Mutating a nanobody against an RNA recognition motif protein

The target was an RNA recognition motif-containing protein from Paraburkholderia rhizosphaerae.

Target sequence: MAGAIVSKEADMGELWVSNIQKEVSDDEIRKFLCGYGFPSFDWIQRIDGTGASPAALLGFDTVHGYALRNLQPRVHNLFWKNRRVTVQVLPERDEY

Starting nanobody, numbered sequentially rather than by an antibody scheme: QVQLQESGGGLVQAGGSLRLSCAASGRTFSIYNMGWFRQAPGKEREFVAAIHWFLNVTYDADSVKGRFAISRDNAKNTVYLQMNSLKPEDTAVYYCAASRPPRLVRGPPDYDYWGQGTQVTVSS

Co-folded model of the target and the binder:
Amino acid sequence: MAGAIVSKEADMGELWVSNIQKEVSDDEIRKFLCGYGFPSFDWIQRIDGTGASPAALLGFDTVHGYALRNLQPRVHNLFWKNRRVTVQVLPERDEY
Amino acid sequence: QVQLQESGGGLVQAGGSLRLSCAASGRTFSIYNMGWFRQAPGKEREFVAAIHWFLNVTYDADSVKGRFAISRDNAKNTVYLQMNSLKPEDTAVYYCAASRPPRLVRGPPDYDYWGQGTQVTVSS
Repeated sequence: MAGAIVSKEADMGELWVSNIQKEVSDDEIRKFLCGYGFPSFDWIQRIDGTGASPAALLGFDTVHGYALRNLQPRVHNLFWKNRRVTVQVLPERDEY
Repeated sequence: QVQLQESGGGLVQAGGSLRLSCAASGRTFSIYNMGWFRQAPGKEREFVAAIHWFLNVTYDADSVKGRFAISRDNAKNTVYLQMNSLKPEDTAVYYCAASRPPRLVRGPPDYDYWGQGTQVTVSS
């Protein structure tokens, strides 16, 4: 019986998307990623630190990082909204 | 559960510097976003800075931007707050806090674990 319970954090995926101008809306980012085959993110946090490139942290509550890593090359280094967008899939949280 | 213990507080003259440390014990430190908060007498606890569990990504409150820097050392299970150009209005009890959600959060209710606090007093 394969009844092992896996932490919810181990099932979710996170993307770090850099070089997105702050004027670009969350919906534009969602449509962009979905247009390249990503599922819709479940949450987004905009990061506009001093001296850092504007970026966004995206969460996918039911999508493993494995799936995101297969999709990441479709958009990484793509020129969009006058910027070369960079995309990094974060590692799974390690509680084991 | 995570247990947090601050250290490094004290009395310092305006313009001076201090480095606060927050040692974590218990659960794996590296899966928590970490934050610093402060509370002056008669005021609400306010956000100071936070750092992402994996990325080298931080938030700083506007009142400390350019003067304070949060950092972490996962090998030592420790988070730091470097405080430079200190002002009398920085006087407060400083608290270390930990949060499980992947996103960086800035409100006290969003943090699950708290230290006991360390007093920082900046004299004019």

None of these binders was made or assayed, so every structure and effect on binding is a prediction.

L55M/Y59K decreased predicted affinity. In CDR2 of the starting nanobody, the initial reference, Leu55 had packed against target Trp16 and Leu90, while Tyr59 had no stable contact. The mutant could not be placed reliably, leaving the cause open.

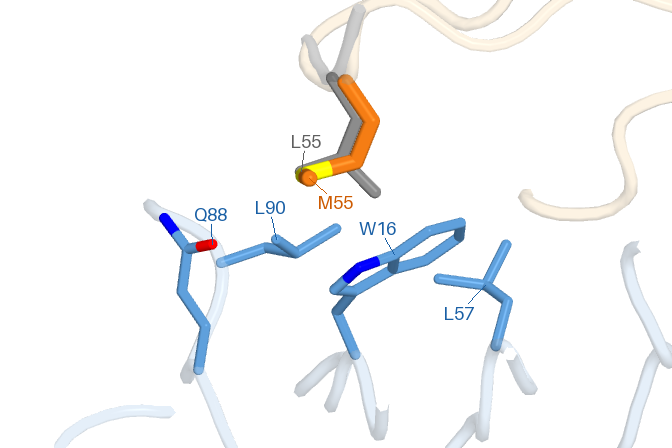
L55M near target Trp16 and Leu90, with the old side chain gray, the new one orange and target residues blue. Each close-up shows one of several predicted models, with close polar atoms joined by dashes; only those that persist from model to model count as bonds in the text.

With H52W/P102Q/L104H, predicted affinity fell sharply. Binder His52 had grazed target Glu14, Leu57 and Leu90, Pro102 had rested on target Glu14 and Trp43, and Leu104 had made a backbone hydrogen bond to target Gln45. No dependable pose emerged, though the bulk of tryptophan may have crowded the interface.

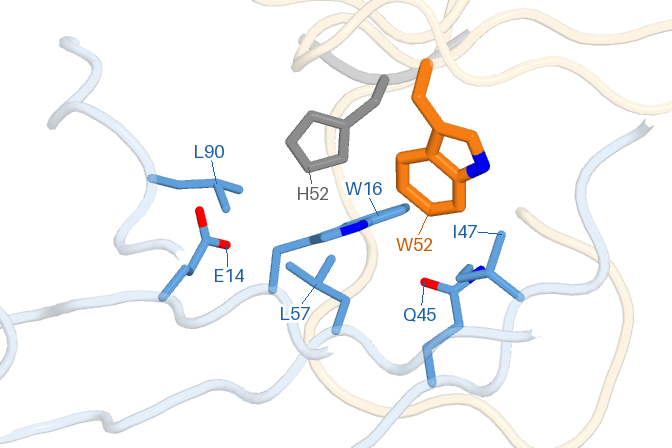
H52W near target Glu14, Leu57 and Leu90.

L55I/R100D/P101G left predicted affinity essentially unchanged. Binder Ile55 covered target Trp16 and Leu90 as leucine had. In CDR3, position 100 lost its salt bridge to target Glu95, but both it and position 101 kept backbone hydrogen bonds to target Arg93. Such bonds can survive very different side chains.

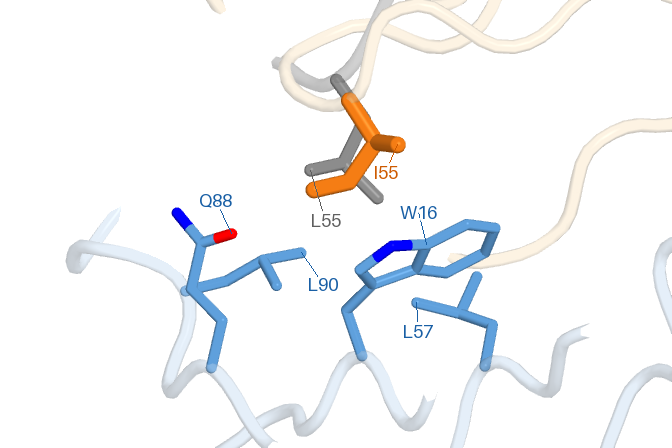
L55I beside target Trp16 and Leu90.

P101L/P102M increased predicted affinity and became the reference. Binder Leu101 retained the backbone bond to target Arg93. Met102 kept proline's contacts with target Glu14 and Trp43, reached Met12 and Arg93, and added a backbone bond to Arg93. That wider reach may have helped, although neither mutation was tried alone.

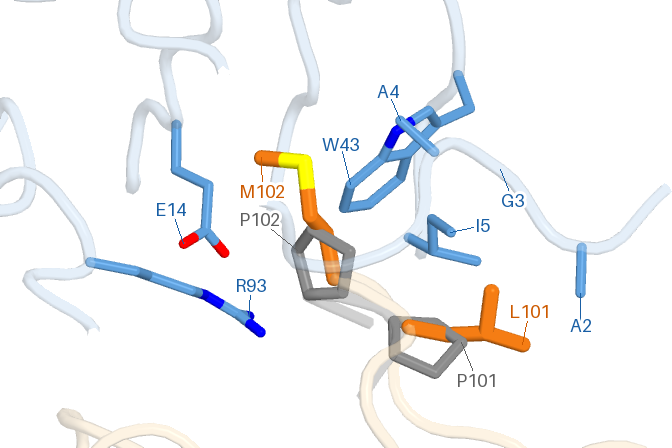
P102M and P101L near target Glu14, Trp43 and Arg93.

N33F/L101E/R103T caused a large decrease in predicted affinity. Binder Asn33 had only brushed target Arg93, Leu101 had bonded to it through the backbone, and Arg103 had lain against target Trp43. Threonine may be too short to cover that ring, but the pose was too uncertain to tell.

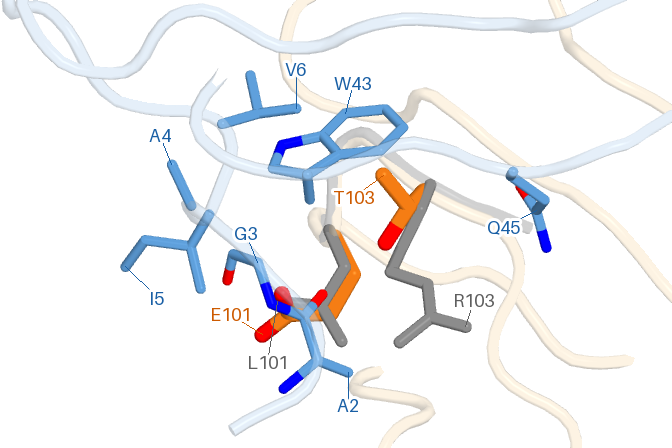
R103T and L101E, overlaid on the earlier pose, near target Val6, Trp43 and Gln45.

Predicted affinity also dropped steeply for W53E/R100Y/M102L, which had no credible pose. Binder Trp53 had hydrogen-bonded to target Glu14 and packed on Pro91 and Arg93, so a glutamate there may have been repelled by Glu14. Also replaced were binder Arg100, which bonded to target Val6 and Glu95, and the well-packed Met102.

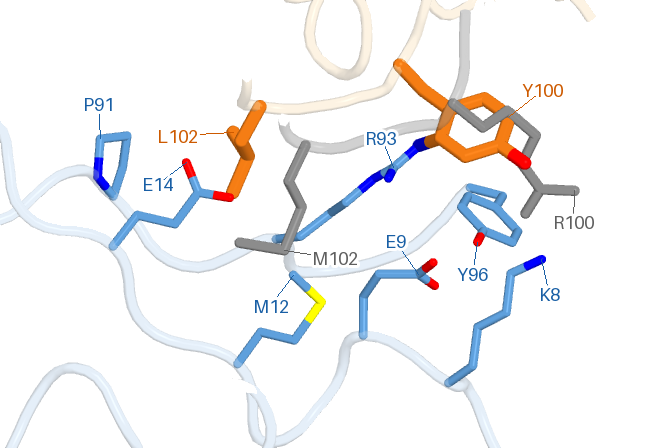
M102L and R100Y near target Met12, Glu14 and Arg93.

F54S/L101A lowered predicted affinity. Binder Phe54 had covered target Leu90 and Pro91, whereas serine scarcely reached Pro91. Ala101 preserved the backbone bond to target Arg93. Uncovering a hydrophobic patch was the likelier cost, though binder Tyr59 also lost the contact it had by then formed with target Gln45.

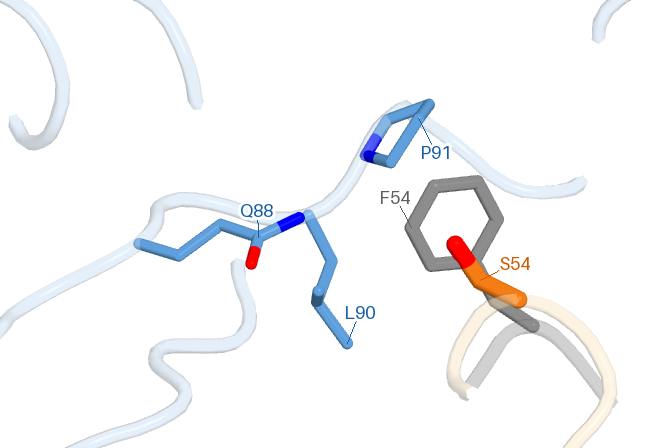
F54S beside target Leu90 and Pro91.

For L55I/R100G, predicted affinity decreased. Binder Ile55 again packed like leucine. Gly100 exchanged arginine's bonds with target Val6 and Glu95 for a backbone bond to Arg93. An earlier mutant had lost the Glu95 salt bridge without penalty, so glycine's flexibility may have mattered here.

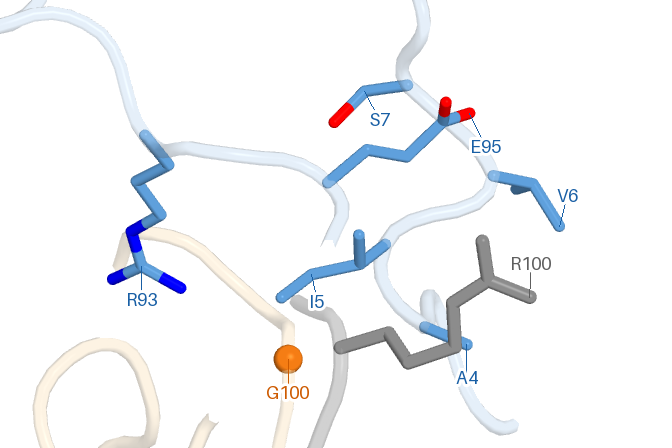
R100G near target Val6, Arg93 and Glu95.

H52R/W53H/R100L reduced predicted affinity greatly. Binder His52 and Trp53 had both hydrogen-bonded to target Glu14, and Arg100 had paired with target Glu95. With all these partners of acidic residues changed together and no trustworthy pose, the loss could not be traced to one mutation.

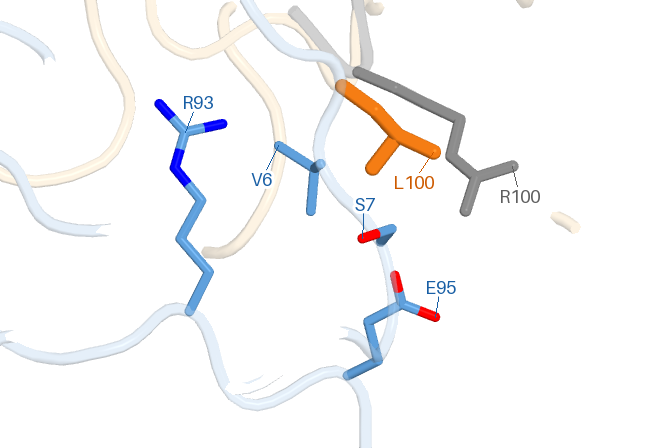
R100L, overlaid on the earlier pose, near target Val6, Arg93 and Glu95.

N33T/L101S made no appreciable difference to predicted affinity. Both binder positions lost contact with target Arg93, and the pose shifted. Binder Phe29 in CDR1 now bonded to Arg93 through its backbone and packed on target Asp94 and Glu95, perhaps compensating.

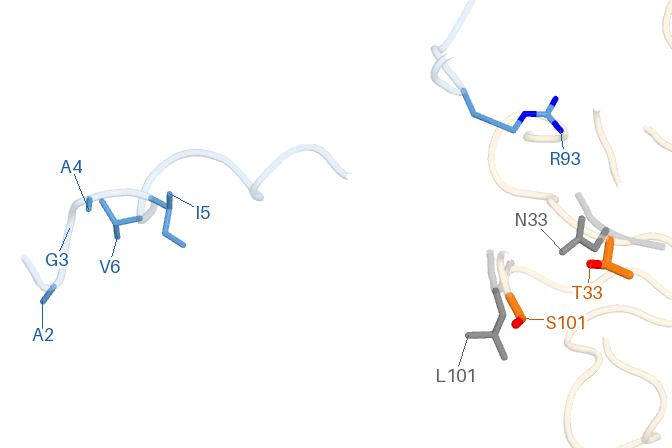
L101S and N33T near target Ile5, Val6 and Arg93.

F54G/L55I brought a steep decrease in predicted affinity. Binder Ile55 held on to target Trp16 and Leu90, but Gly54 made no lasting contact, and binder Tyr59 left target Gln45. As with serine, removing the ring from target Leu90 and Pro91 was the probable cause.

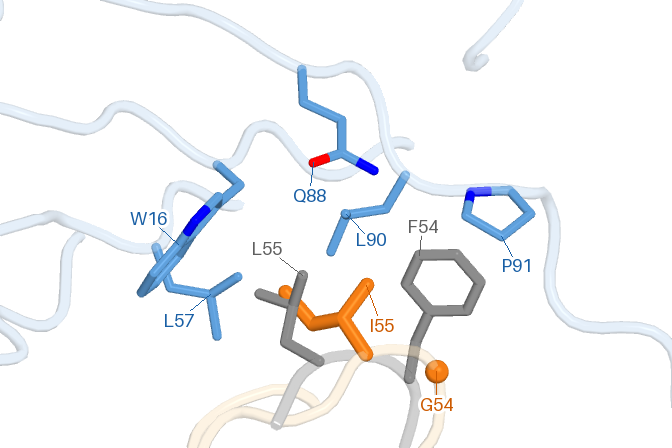
L55I and F54G near target Trp16, Leu90 and Pro91.

I31F/W53R/L104M raised predicted affinity and was carried forward as the reference. Binder Arg53 replaced tryptophan's hydrogen bond to target Glu14 with a salt bridge and also bonded to the target Pro91 backbone. Position 31 moved from target Glu95 to Glu92 and Arg93, while Met104 kept the backbone bond to target Gln45. The new charge pair was a plausible contributor, but was not isolated.

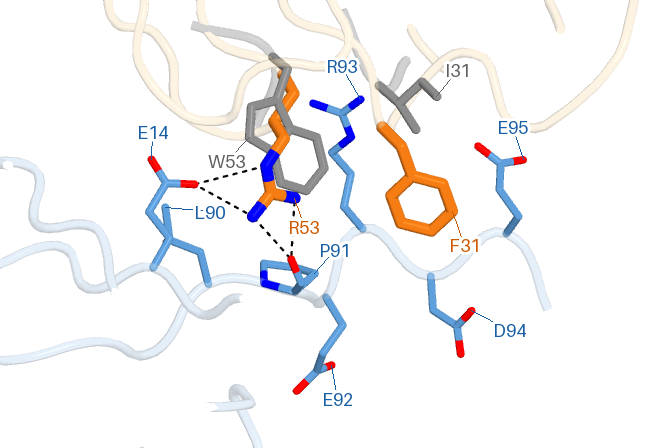
W53R and I31F near target Glu14, Pro91, Glu92 and Arg93.

Predicted affinity was much lower with R53Y/F54G/R100P. Binder Tyr53 hydrogen-bonded to target Glu14 and the Pro91 backbone but could form no salt bridge. Gly54 again left target Leu90 and Pro91, while Pro100 kept a backbone bond to target Arg93. Losing both the charge and the ring probably explained the drop.

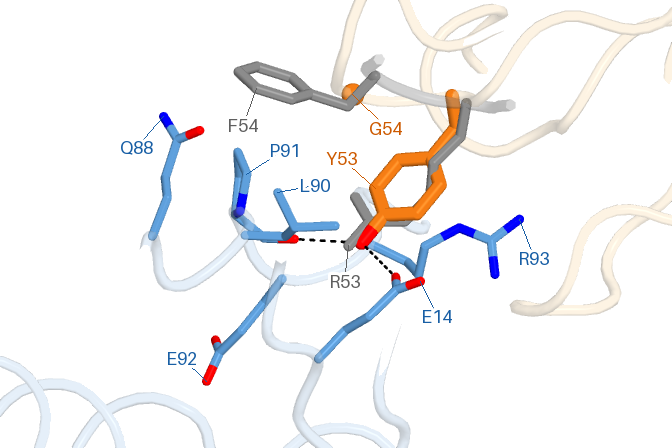
R53Y and F54G near target Glu14, Leu90 and Pro91.

T28R/Y32K/H52Y sharply decreased predicted affinity and yielded no reliable pose. Binder Thr28 and Tyr32 had made little or no contact, whereas His52 had bonded to target Glu14 and packed on Leu57. Every larger residue tried at 52 had accompanied a large loss, suggesting limited room, though other mutations were always present.

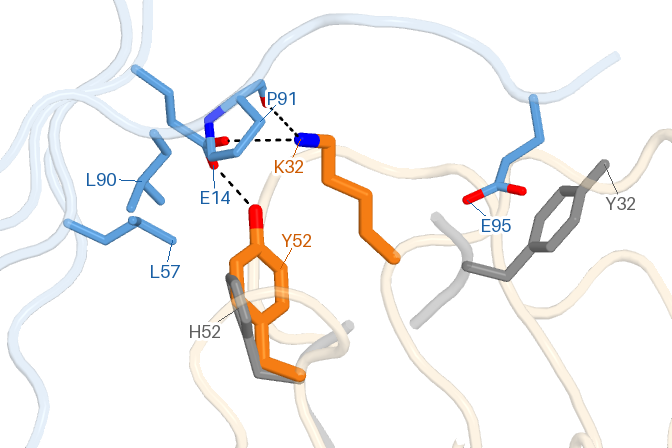
H52Y and Y32K near target Glu14, Leu57 and Leu90.

Y32R/S99Q/L101D decreased predicted affinity. In a shifted pose, binder Arg32 formed a new salt bridge with target Glu14, and Asp101 traded its backbone bond to target Arg93 for a salt bridge. However, Arg32 also approached Arg93, and Asp101 approached Glu14, so repulsion may have offset the gains. Binder Gln99 made no stable contact, and His52 lost its target partners.

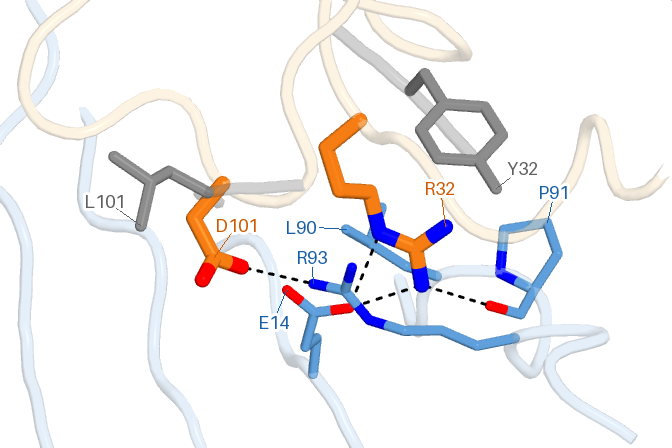
Y32R and L101D near target Glu14 and Arg93, with the old binder overlaid on the new pose.

L55M/L101R/M102P increased predicted affinity, making it the new reference. Binder Met55 added target Gln88 to the Trp16 and Leu90 contacts. Arg101 only skimmed target Arg93, and the restored Pro102 kept target Met12 and Trp43 but left Gly13 and Glu14. Binder His52 moved onto target Trp16, Val57 reached target Gly49, and Thr58 paired backbones with target Thr50. With CDR3 making less contact, the gain may have come from a better seated CDR2.

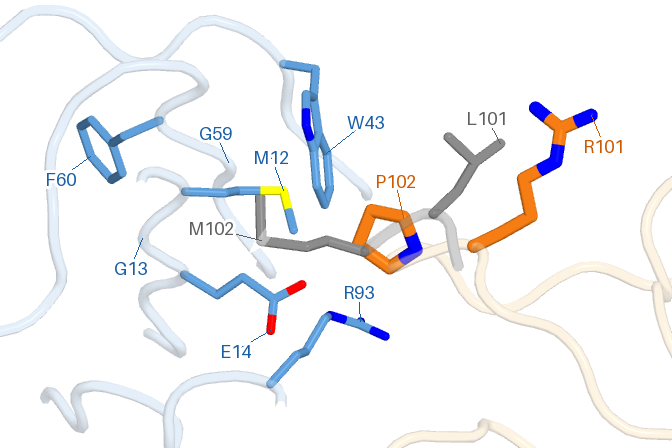
M102P and L101R near target Met12, Trp43 and Arg93.

A large fall in predicted affinity followed T28N/R53K/T58Y. Binder Lys53 kept the salt bridge to target Glu14 but lost arginine's bond to the Pro91 backbone and its packing on Arg93, suggesting that charge alone was insufficient. Binder Met55 also left target Leu90. Tyr58 retained the backbone pairing with target Thr50, and Asn28 hardly met target Tyr96.

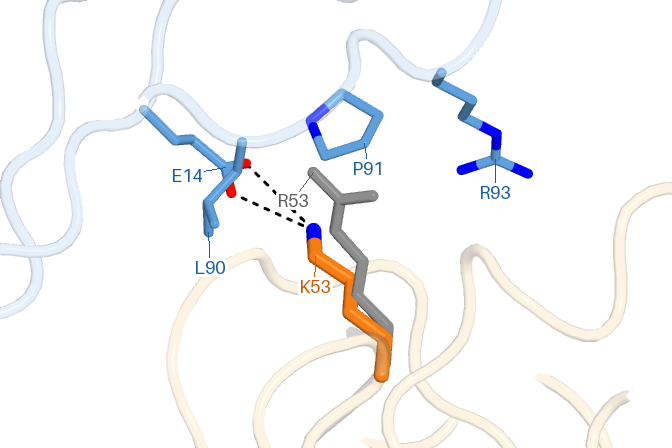
R53K near target Glu14, Pro91 and Arg93.

F31L/V57A/R103F lowered predicted affinity substantially. Binder Ala57 still touched target Trp16 and Ile47 but not Gly49 or Ala52, and the neighboring backbone bonds to target Asp48 and Thr50 disappeared. Binder Phe103 packed on target Trp43 and Gln45 as arginine had, and Leu31 traded packing on target Arg93 for a backbone bond. A looser hold on the target's Asp48 to Ala52 loop seemed the likeliest cause.

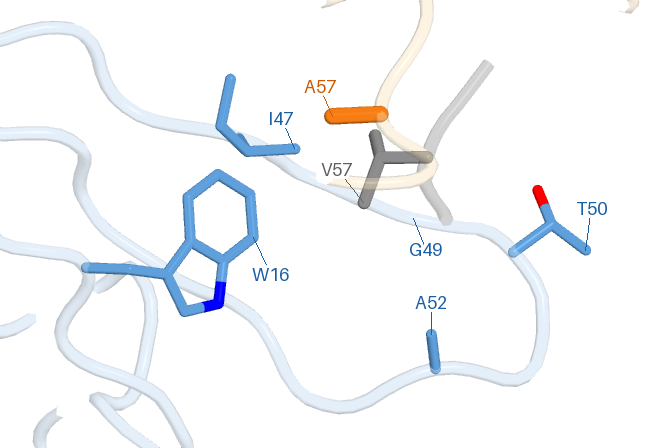
V57A near target Trp16, Ile47, Gly49 and Ala52.

With F54L/Y59K/P102N, predicted affinity decreased. Binder Leu54 kept target Pro91 but lost Leu90. Tyr59 had packed on and hydrogen-bonded to target Asp48 and Gly49, whereas lysine merely grazed Gln45. Binder Asn102 gained hydrogen bonds to target Asp11 and Arg93, apparently too little to repay the CDR2 losses.

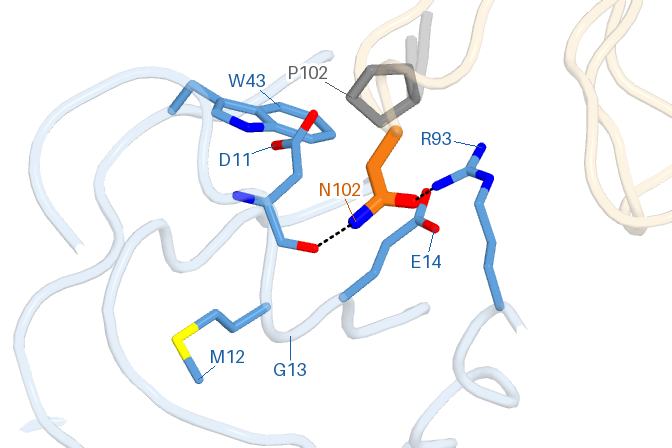
P102N near target Asp11, Glu14, Trp43 and Arg93.

The best design overall was I31F/W53R/L55M/P101R/L104M relative to the start, with far higher predicted affinity and a confidently modelled interface.

Final sequence: QVQLQESGGGLVQAGGSLRLSCAASGRTFSFYNMGWFRQAPGKEREFVAAIHRFMNVTYDADSVKGRFAISRDNAKNTVYLQMNSLKPEDTAVYYCAASRRPRMVRGPPDYDYWGQGTQVTVSS

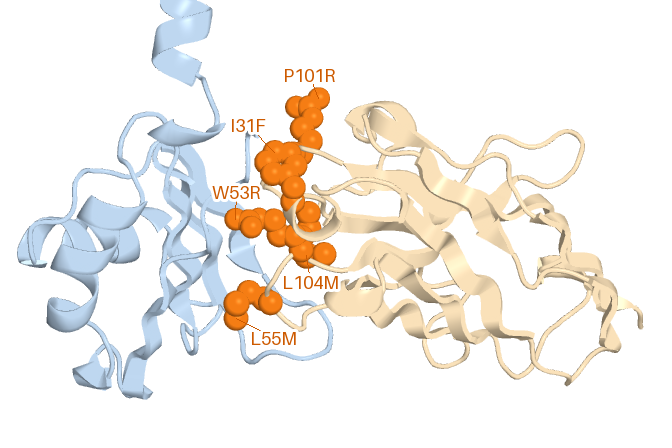
The final complex, with the target pale blue, the binder pale orange and side chains that differ from the start as orange spheres.

For this target, the predictions favored a binder anchored by CDR2. They preferred arginine at binder position 53 to reach both target Glu14 and the Pro91 backbone, phenylalanine at 54 over target Leu90 and Pro91, and methionine or a similar hydrophobic residue at 55 against target Trp16 and Leu90. Binder Val57, the Thr58 backbone and Tyr59 held the target's Ile47 to Ala52 stretch. Binder Phe31 packed on target Arg93, while CDR3 supplied proline or methionine at 102 and a large side chain at 103 against target Trp43. Positions 100 and 104 bonded through their backbones to target Arg93 and Gln45, and 101 accepted varied side chains.

The predictions disfavored enlarging binder His52, shrinking Phe54 or Val57, placing lysine at 53 or 59, and adding charges that meet a like charge at target Glu14 or Arg93. Because mutations always came in groups, these preferences remain inferences.